Mutating a minibinder against an addiction module antidote protein

The target is an addiction module antidote protein from Pseudomonadota, or possibly one domain of it.

Target sequence: MSEQHSPFDSAGLDSLDAIADCLADAFEDGDGAVVGAALKAVSQAPGLGALAAAVGVPREQLGAALASGEFDLDLTLEIMKVVDLHMSGGRSGD

Starting binder sequence: MRRISREARAALIFIVIYVVAKKLKRLLKSPDPDEPPDEVRRIAELLRRMSPRQRRRILRFLEKNA

All structures and binding effects here are computer predictions, not measurements.

Trial 1. With the starting binder as the reference, what follows from R to N at position 3, E to D at 7, Y to F at 18 and V to L at 19? Binder R3 has no steady contact, and E7 lies against target L16 and D17. Binder Y18 touches target F27, V35 and L39, while V19 touches F71 and T76.

Result: Predicted binding is essentially unchanged, so the reference stays. These conservative mutations keep the same partners, and the acid at 7 still sits near the negative charge of target D17.

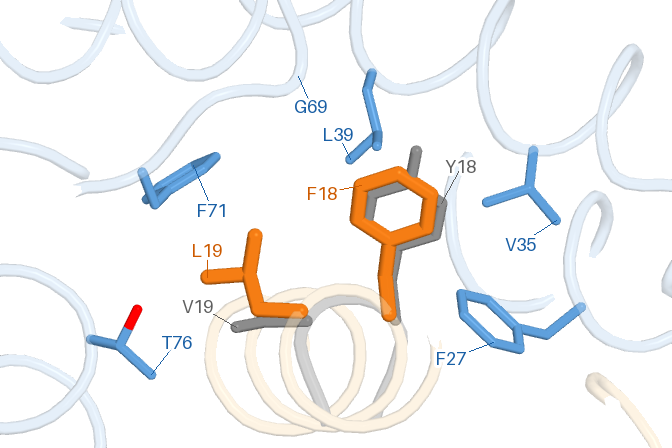
Y to F at position 18 and V to L at 19 near target F27, V35, L39, F71 and T76, with old side chains gray, new ones orange and the target blue. Here and below, any dashes link polar atoms that lie close in one sampled model; the text goes by what most predictions agree on, which may be fewer bonds.

Trial 2. What about M to S at position 1, E to A at 7 and F to Y at 14? Binder M1 has no steady partner, E7 adjoins target L16 and D17, and F14 rests on target L23, A24 and F27.

Result: This variant is expected to be a stronger binder and becomes the reference. Binder S1 grazes the target's tail, and Y14 keeps the old ring's contacts. A7 retains its packing without repelling target D17, a plausible source of the gain, though no mutation is tested alone.

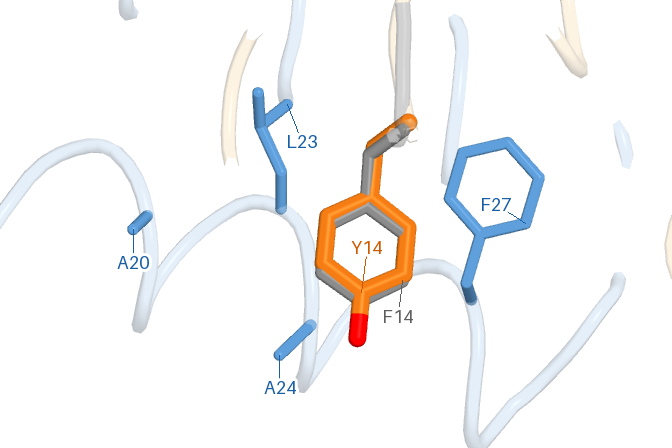
F to Y at position 14, with target A20, L23, A24 and F27.

Trial 3. How does the binder respond to I to L at position 15, V to W at 16 and L to V at 46? Its I15 contacts target L23, L66 and F71, V16 contacts I79 and M80, and L46 contacts L77 and M80.

Result: The mutations are predicted to destabilize the complex and are dropped. Binder W16 reaches on to target V83 and M87, but L15 keeps only L66 and V46 only M80. Added bulk in one place may not repay a looser fit elsewhere.

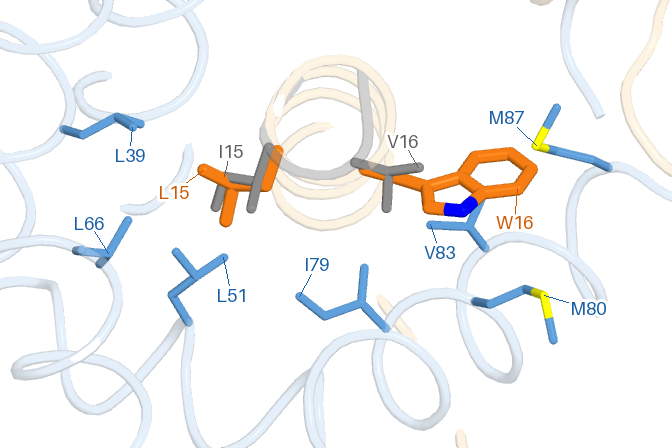
I to L at position 15 and V to W at 16, with target L66, I79, M80, V83 and M87.

Trial 4. What comes of L to K at position 46, K to R at 64 and N to D at 65? Binder L46 lies on target L77 and M80. Binder K64 hydrogen-bonds to the backbone of target D29, and N65 to that of G30 and G32.

Result: A weaker binder is expected, and the reference stands. K46 only brushes target L85, R64 and D65 lack steady contacts, and binder R49 loses its salt bridge to target D84. A charge facing a nonpolar patch may shift the binder, and aspartate lacks asparagine's hydrogen-bond donor.

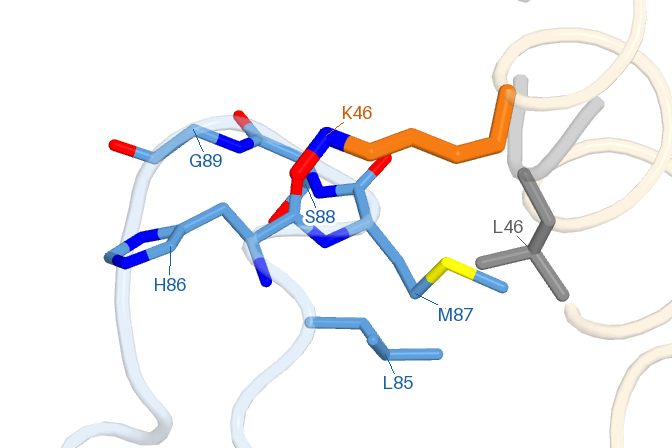
L to K at position 46 near target L85, H86 and M87, with the old binder laid onto the new pose.

Trial 5. What happens with R to Y at position 3, I to L at 4 and K to R at 64? Binder R3 grazes target H86 and D94, I4 touches A54, V82 and H86, and K64 bonds to the D29 backbone.

Result: The computed effect is neutral, and nothing is carried forward. Binder Y3 has no steady partner, and L4 keeps target A54 and V82 but loses H86. R64 holds the backbone bond and adds a salt bridge to target D29, so arginine alone seems unlikely to explain trial 4.

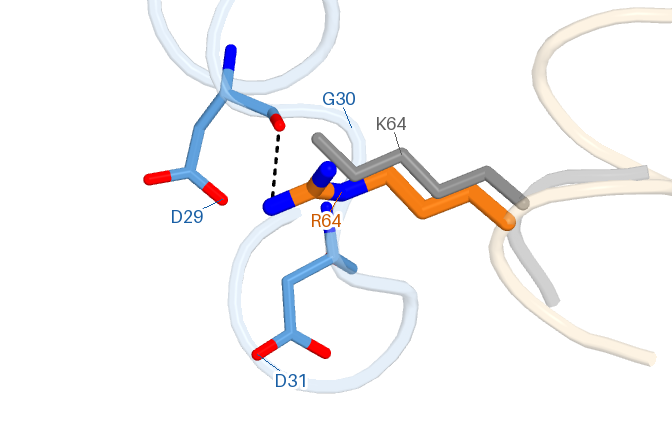
K to R at position 64, with target D29, G30 and D31.

Trial 6. What is the effect of I to F at position 17, Y to E at 18 and K to L at 64? Binder I17 meets target F27, Y18 meets V35 and L39, and K64 bonds to the D29 backbone.

Result: The set is computed to be strongly unfavorable and is discarded. Binder F17 and E18 keep the same neighbors, but E18 puts a charge against hydrocarbon, which is probably costly. L64 cannot make lysine's hydrogen bond and only skims target G30.

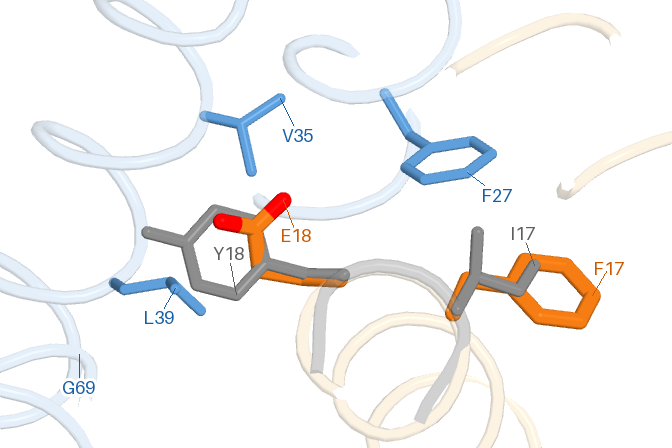
Y to E at position 18 and I to F at 17, with target F27, V35 and L39.

Trial 7. How do A to W at position 8, K to E at 23 and F to W at 61 fare? Binder A8 touches target L16, K23 hydrogen-bonds to the F71 backbone, and F61 sits against F27, G32 and V35.

Result: Together they are predicted to destabilize the complex, so the reference holds. Binder W8 adds target A54 and V82, while binder I4 loses A54, perhaps through crowding. E23 touches target L73 but gives up the backbone bond, and W61 retains only F27, suggesting a poorer fit for the larger ring.

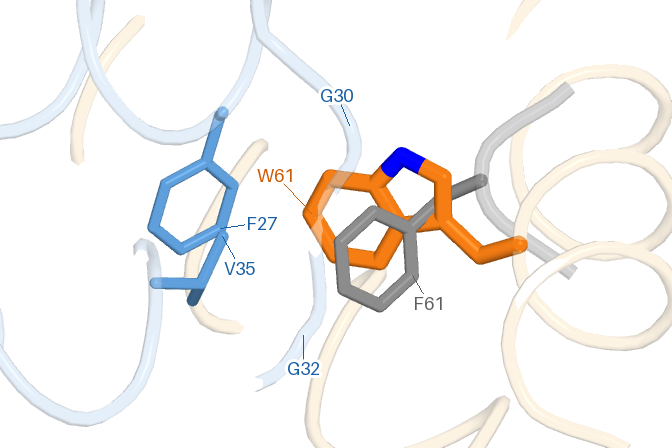
F to W at position 61, with target F27, G30, G32 and V35.

Trial 8. What follows from A to F at position 11, Y to E at 14, K to Q at 23 and L to V at 46? Binder A11 faces target A20, and Y14 covers L23, A24 and F27. Binder K23 bonds to the target's F71 backbone, and L46 touches L77 and M80.

Result: This is expected to be a much weaker binder and is set aside. Binder F11 reaches target I19, L23 and L51, but its neighbors L12 and I15 lose contacts, as if wedged away. E14 keeps only target F27 and brings charge to a nonpolar surface. Q23 loses the backbone bond, while V46 keeps its partners.

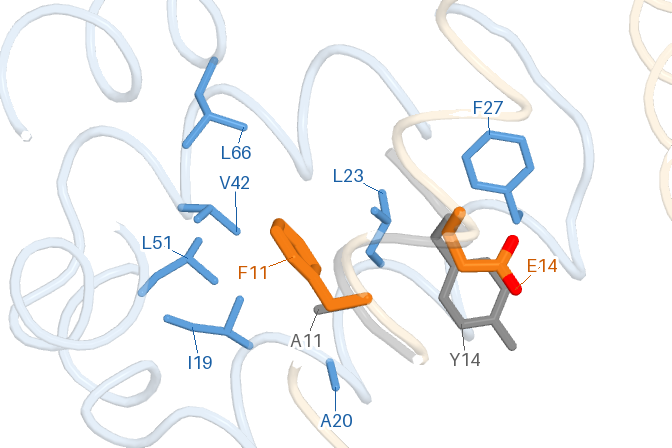
A to F at position 11 and Y to E at 14, with target I19, A20, L23, F27 and L51.

Trial 9. What about A to F at position 8, Y to R at 14, V to I at 19 and R to L at 42? Binder A8 contacts target L16, Y14 contacts L23, A24 and F27, V19 contacts F71 and T76, and R42 contacts L73.

Result: The combination is computed to be highly unfavorable, and the reference remains. The variant cannot be placed reliably on the target, so its contacts are unknown. Bulk at 8 and charge at 14 are suspects, echoing trials 7 and 8.

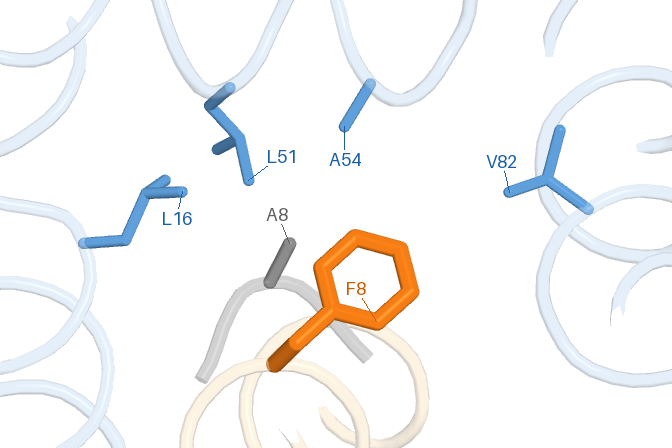
A to F at position 8 near target L16, L51, A54 and V82, with the variant laid onto the earlier design's pose.

Trial 10. What comes of A to S at position 8, Y to F at 14 and V to I at 19? Binder A8 again starts on target L16, Y14 on L23, A24 and F27, and V19 on F71 and T76.

Result: Expected binding stays about level, and the reference is kept. Binder S8 lightly touches target L16, L51 and A54, while F14 and I19 preserve their contacts. The ring at 14 seems to matter more than its hydroxyl, which points to position 7 for the gain in trial 2.

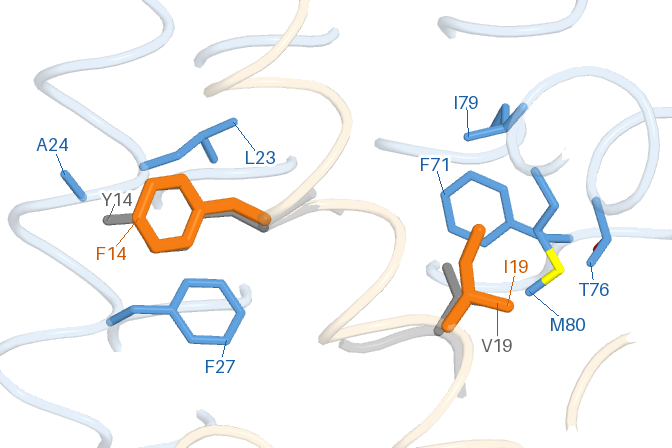
Y to F at position 14 and V to I at 19, with target L23, A24, F27, F71 and T76.

Trial 11. How does the binder take R to P at position 2, R to Q at 42 and R to M at 57? Its R2 grazes target H86, R42 leans on L73, and R57 has no steady contact.

Result: These mutations are predicted to stabilize the complex, giving a new reference. Binder P2 has no steady partner, Q42 stays on target L73, and M57 brushes F27. Such small contact changes do not explain the gain.

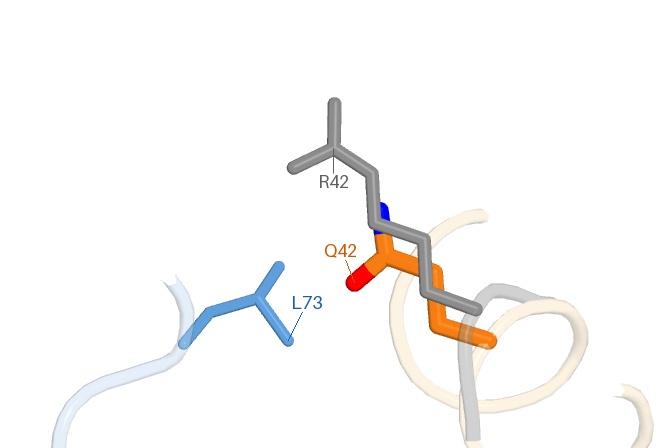
R to Q at position 42, with target L73.

Trial 12. What happens with A to G at position 11, M to Q at 57 and K to E at 64? Binder A11 sits on target A20, M57 brushes F27, and K64 bonds to the D29 backbone.

Result: The variant is expected to be a weaker binder and is not kept. G11 hardly touches target A20 and L23, Q57 loses contact, and E64 forfeits the backbone bond. Glycine may loosen the helix, and glutamate may be repelled by target D29.

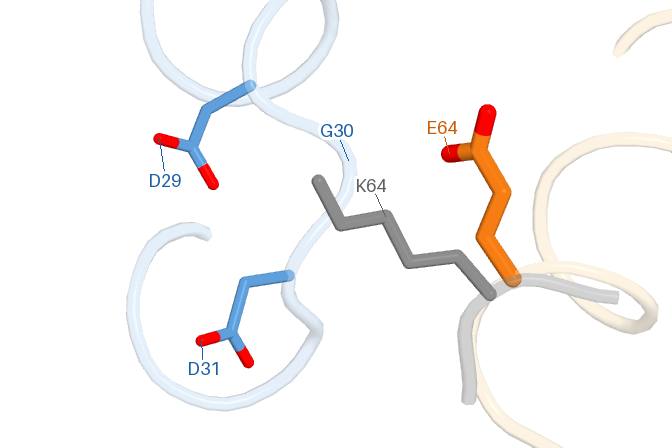
K to E at position 64, with target D29, G30 and D31.

Trial 13. What is the effect of I to L at position 4, V to A at 19 and L to I at 46? Binder I4 touches target A54, V82 and H86, V19 touches F71 and T76, and L46 touches M80.

Result: The set is computed to be favorable and becomes the reference. Binder L4 keeps its packing, though not the backbone bond to target H86. A19 touches only target F71, and I46 moves to L77. Binder Y18 gains target F71, and binder K23 and E39 gain L73, so the smaller residue at 19 may let its neighbors settle closer.

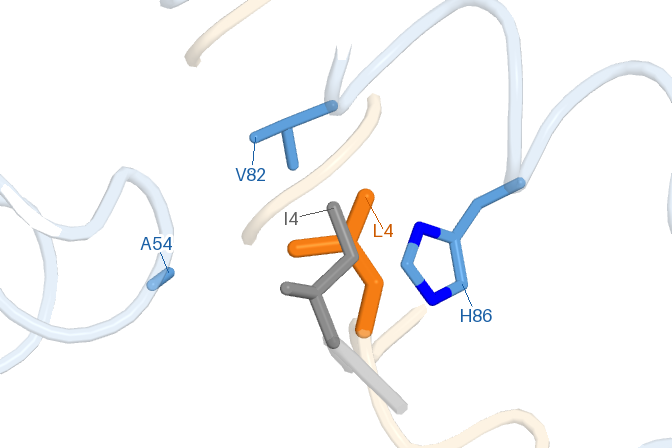
I to L at position 4, with target A54, V82 and H86.

Trial 14. How do R to P at position 3, K to Q at 23, P to F at 36 and V to L at 40 fare? Of these binder residues, only K23 has steady contacts, bonding to the target's F71 backbone and touching L73.

Result: A stronger binder is expected, and all four mutations carry forward. Q23 keeps lysine's contacts, P3 grazes target H86, and F36 and L40 have no steady partner. Binder Q42 gains a hydrogen bond to target D74, while A19 reaches T76 and I43 reaches L73. The benefit may be indirect, through how the binder's helices sit.

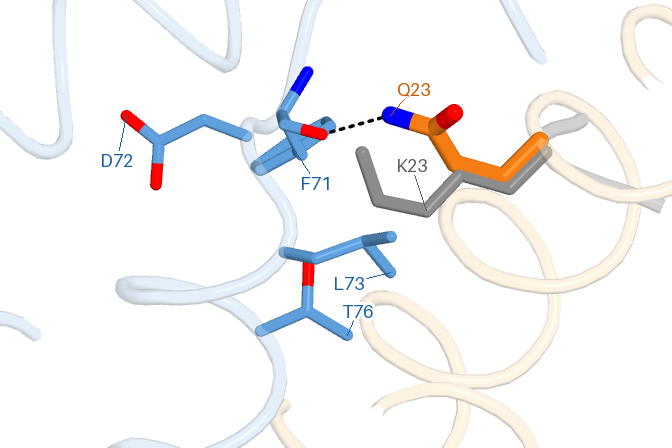
K to Q at position 23, with target F71, D72, L73 and T76.

Trial 15. What about I to S at position 13, R to E at 56 and L to A at 59? Binder I13 rests on target V83, while R56 and L59 have no steady target contact.

Result: This is predicted to destabilize the complex, leaving the reference in place. Binder S13 only skims target V83 and M87, and positions 56 and 59 remain out of contact. Binder L12 and V16 also lose packing, suggesting that a small polar residue at 13 loosens this nonpolar cluster.

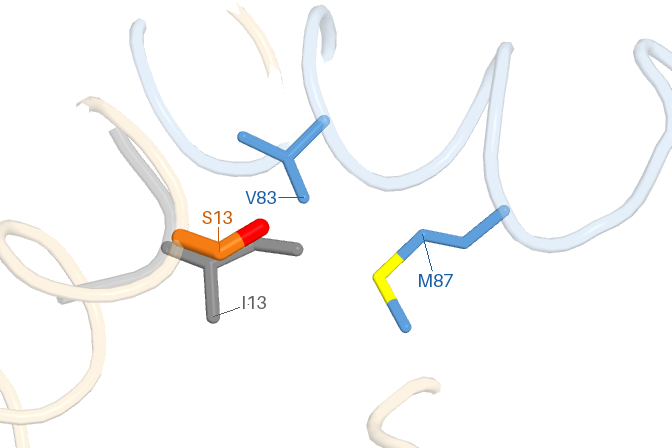
I to S at position 13, with target V83 and M87.

Trial 16. What follows from Y to V at position 18, K to Q at 22 and E to Q at 39? Binder Y18 spans target V35, L39, G69 and F71. Binder K22 bonds to the target's G69 backbone and pairs with E70, and E39 touches L73.

Result: The mutations are computed to be unfavorable and are dropped. Binder V18 gains target F27 but loses V35 and G69, and Q39 stays on L73. Q22 bonds to the target backbone at G69 and F71 but cannot form the salt bridge. Losing the ring and the charge pair may both contribute.

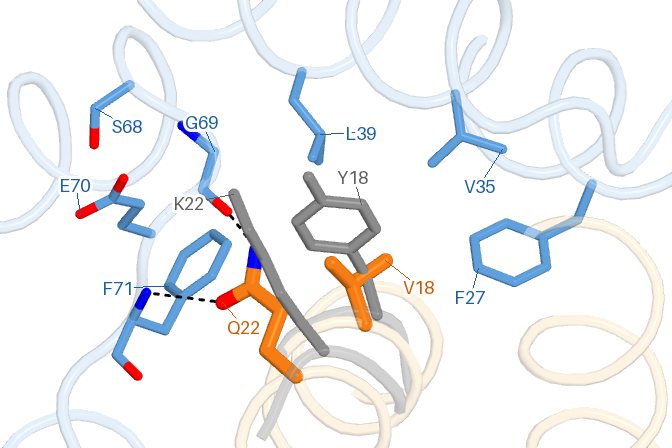
Y to V at position 18 and K to Q at 22, with target V35, L39, G69, E70 and F71.

Trial 17. What comes of I to A at position 17, Q to H at 54, R to S at 60 and N to S at 65? Binder I17 touches target F27, Q54 grazes M80, R60 has no steady partner, and N65 bonds to the backbone of G30 and G32.

Result: The variant is expected to be a far weaker binder, and the reference stays. A17 still touches target F27, H54 brushes M87, and S60 and S65 lack steady contacts. Serine is probably too short for asparagine's backbone bonds, and alanine offers F27 less surface.

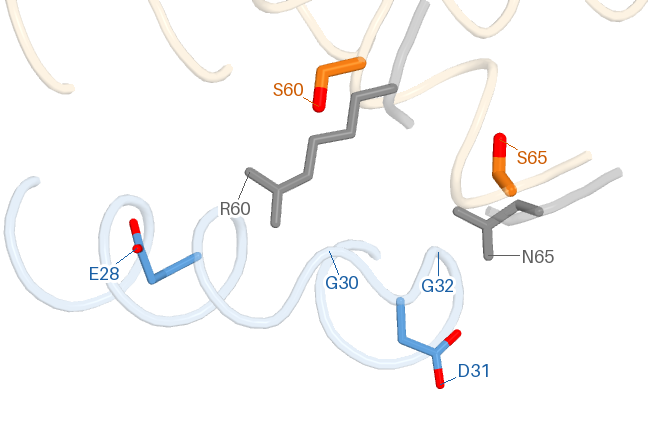
N to S at position 65 and R to S at 60, with target E28, G30, D31 and G32.

The best design overall is the reference from trial 14, which combines the mutations of trials 2, 11, 13 and 14 and is predicted to bind far better than the start.

Final binder sequence: SPPLSRAARAALIYIVIYAVAKQLKRLLKSPDPDEFPDELRQIAEILRRMSPRQRRMILRFLEKNA

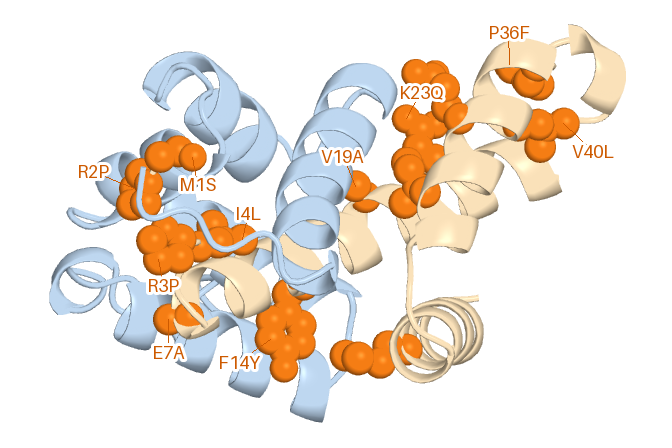
The final complex, with the target pale blue, the binder pale orange and side chains that differ from the start as orange spheres.

Because mutations come in groups, the preferences of single positions are inferences. The predictions favor a nonpolar face on the binder's first helix: aliphatic residues at 12, 13, 15, 16 and 17, and aromatic rings at 14 and 18, covering target L23, F27, V35, L39, F71, I79 and V83. Small residues suit 7, 8, 11 and 19. Beyond that helix, they favor aliphatic residues at 4 and 46, against target V82 and L77 respectively, and phenylalanine at 61 beside target F27.

At the edges, the predictions favor lysine at 22 for target E70 and arginine at 49 for D84. Hydrogen-bond donors suit the exposed target backbone: glutamine or lysine at 23, lysine or arginine at 64, and asparagine at 65. They disfavor charge at 14, 18 or 46, acids near target D17 and D29, and large rings at 8, 11 or 16, even when those rings add contacts.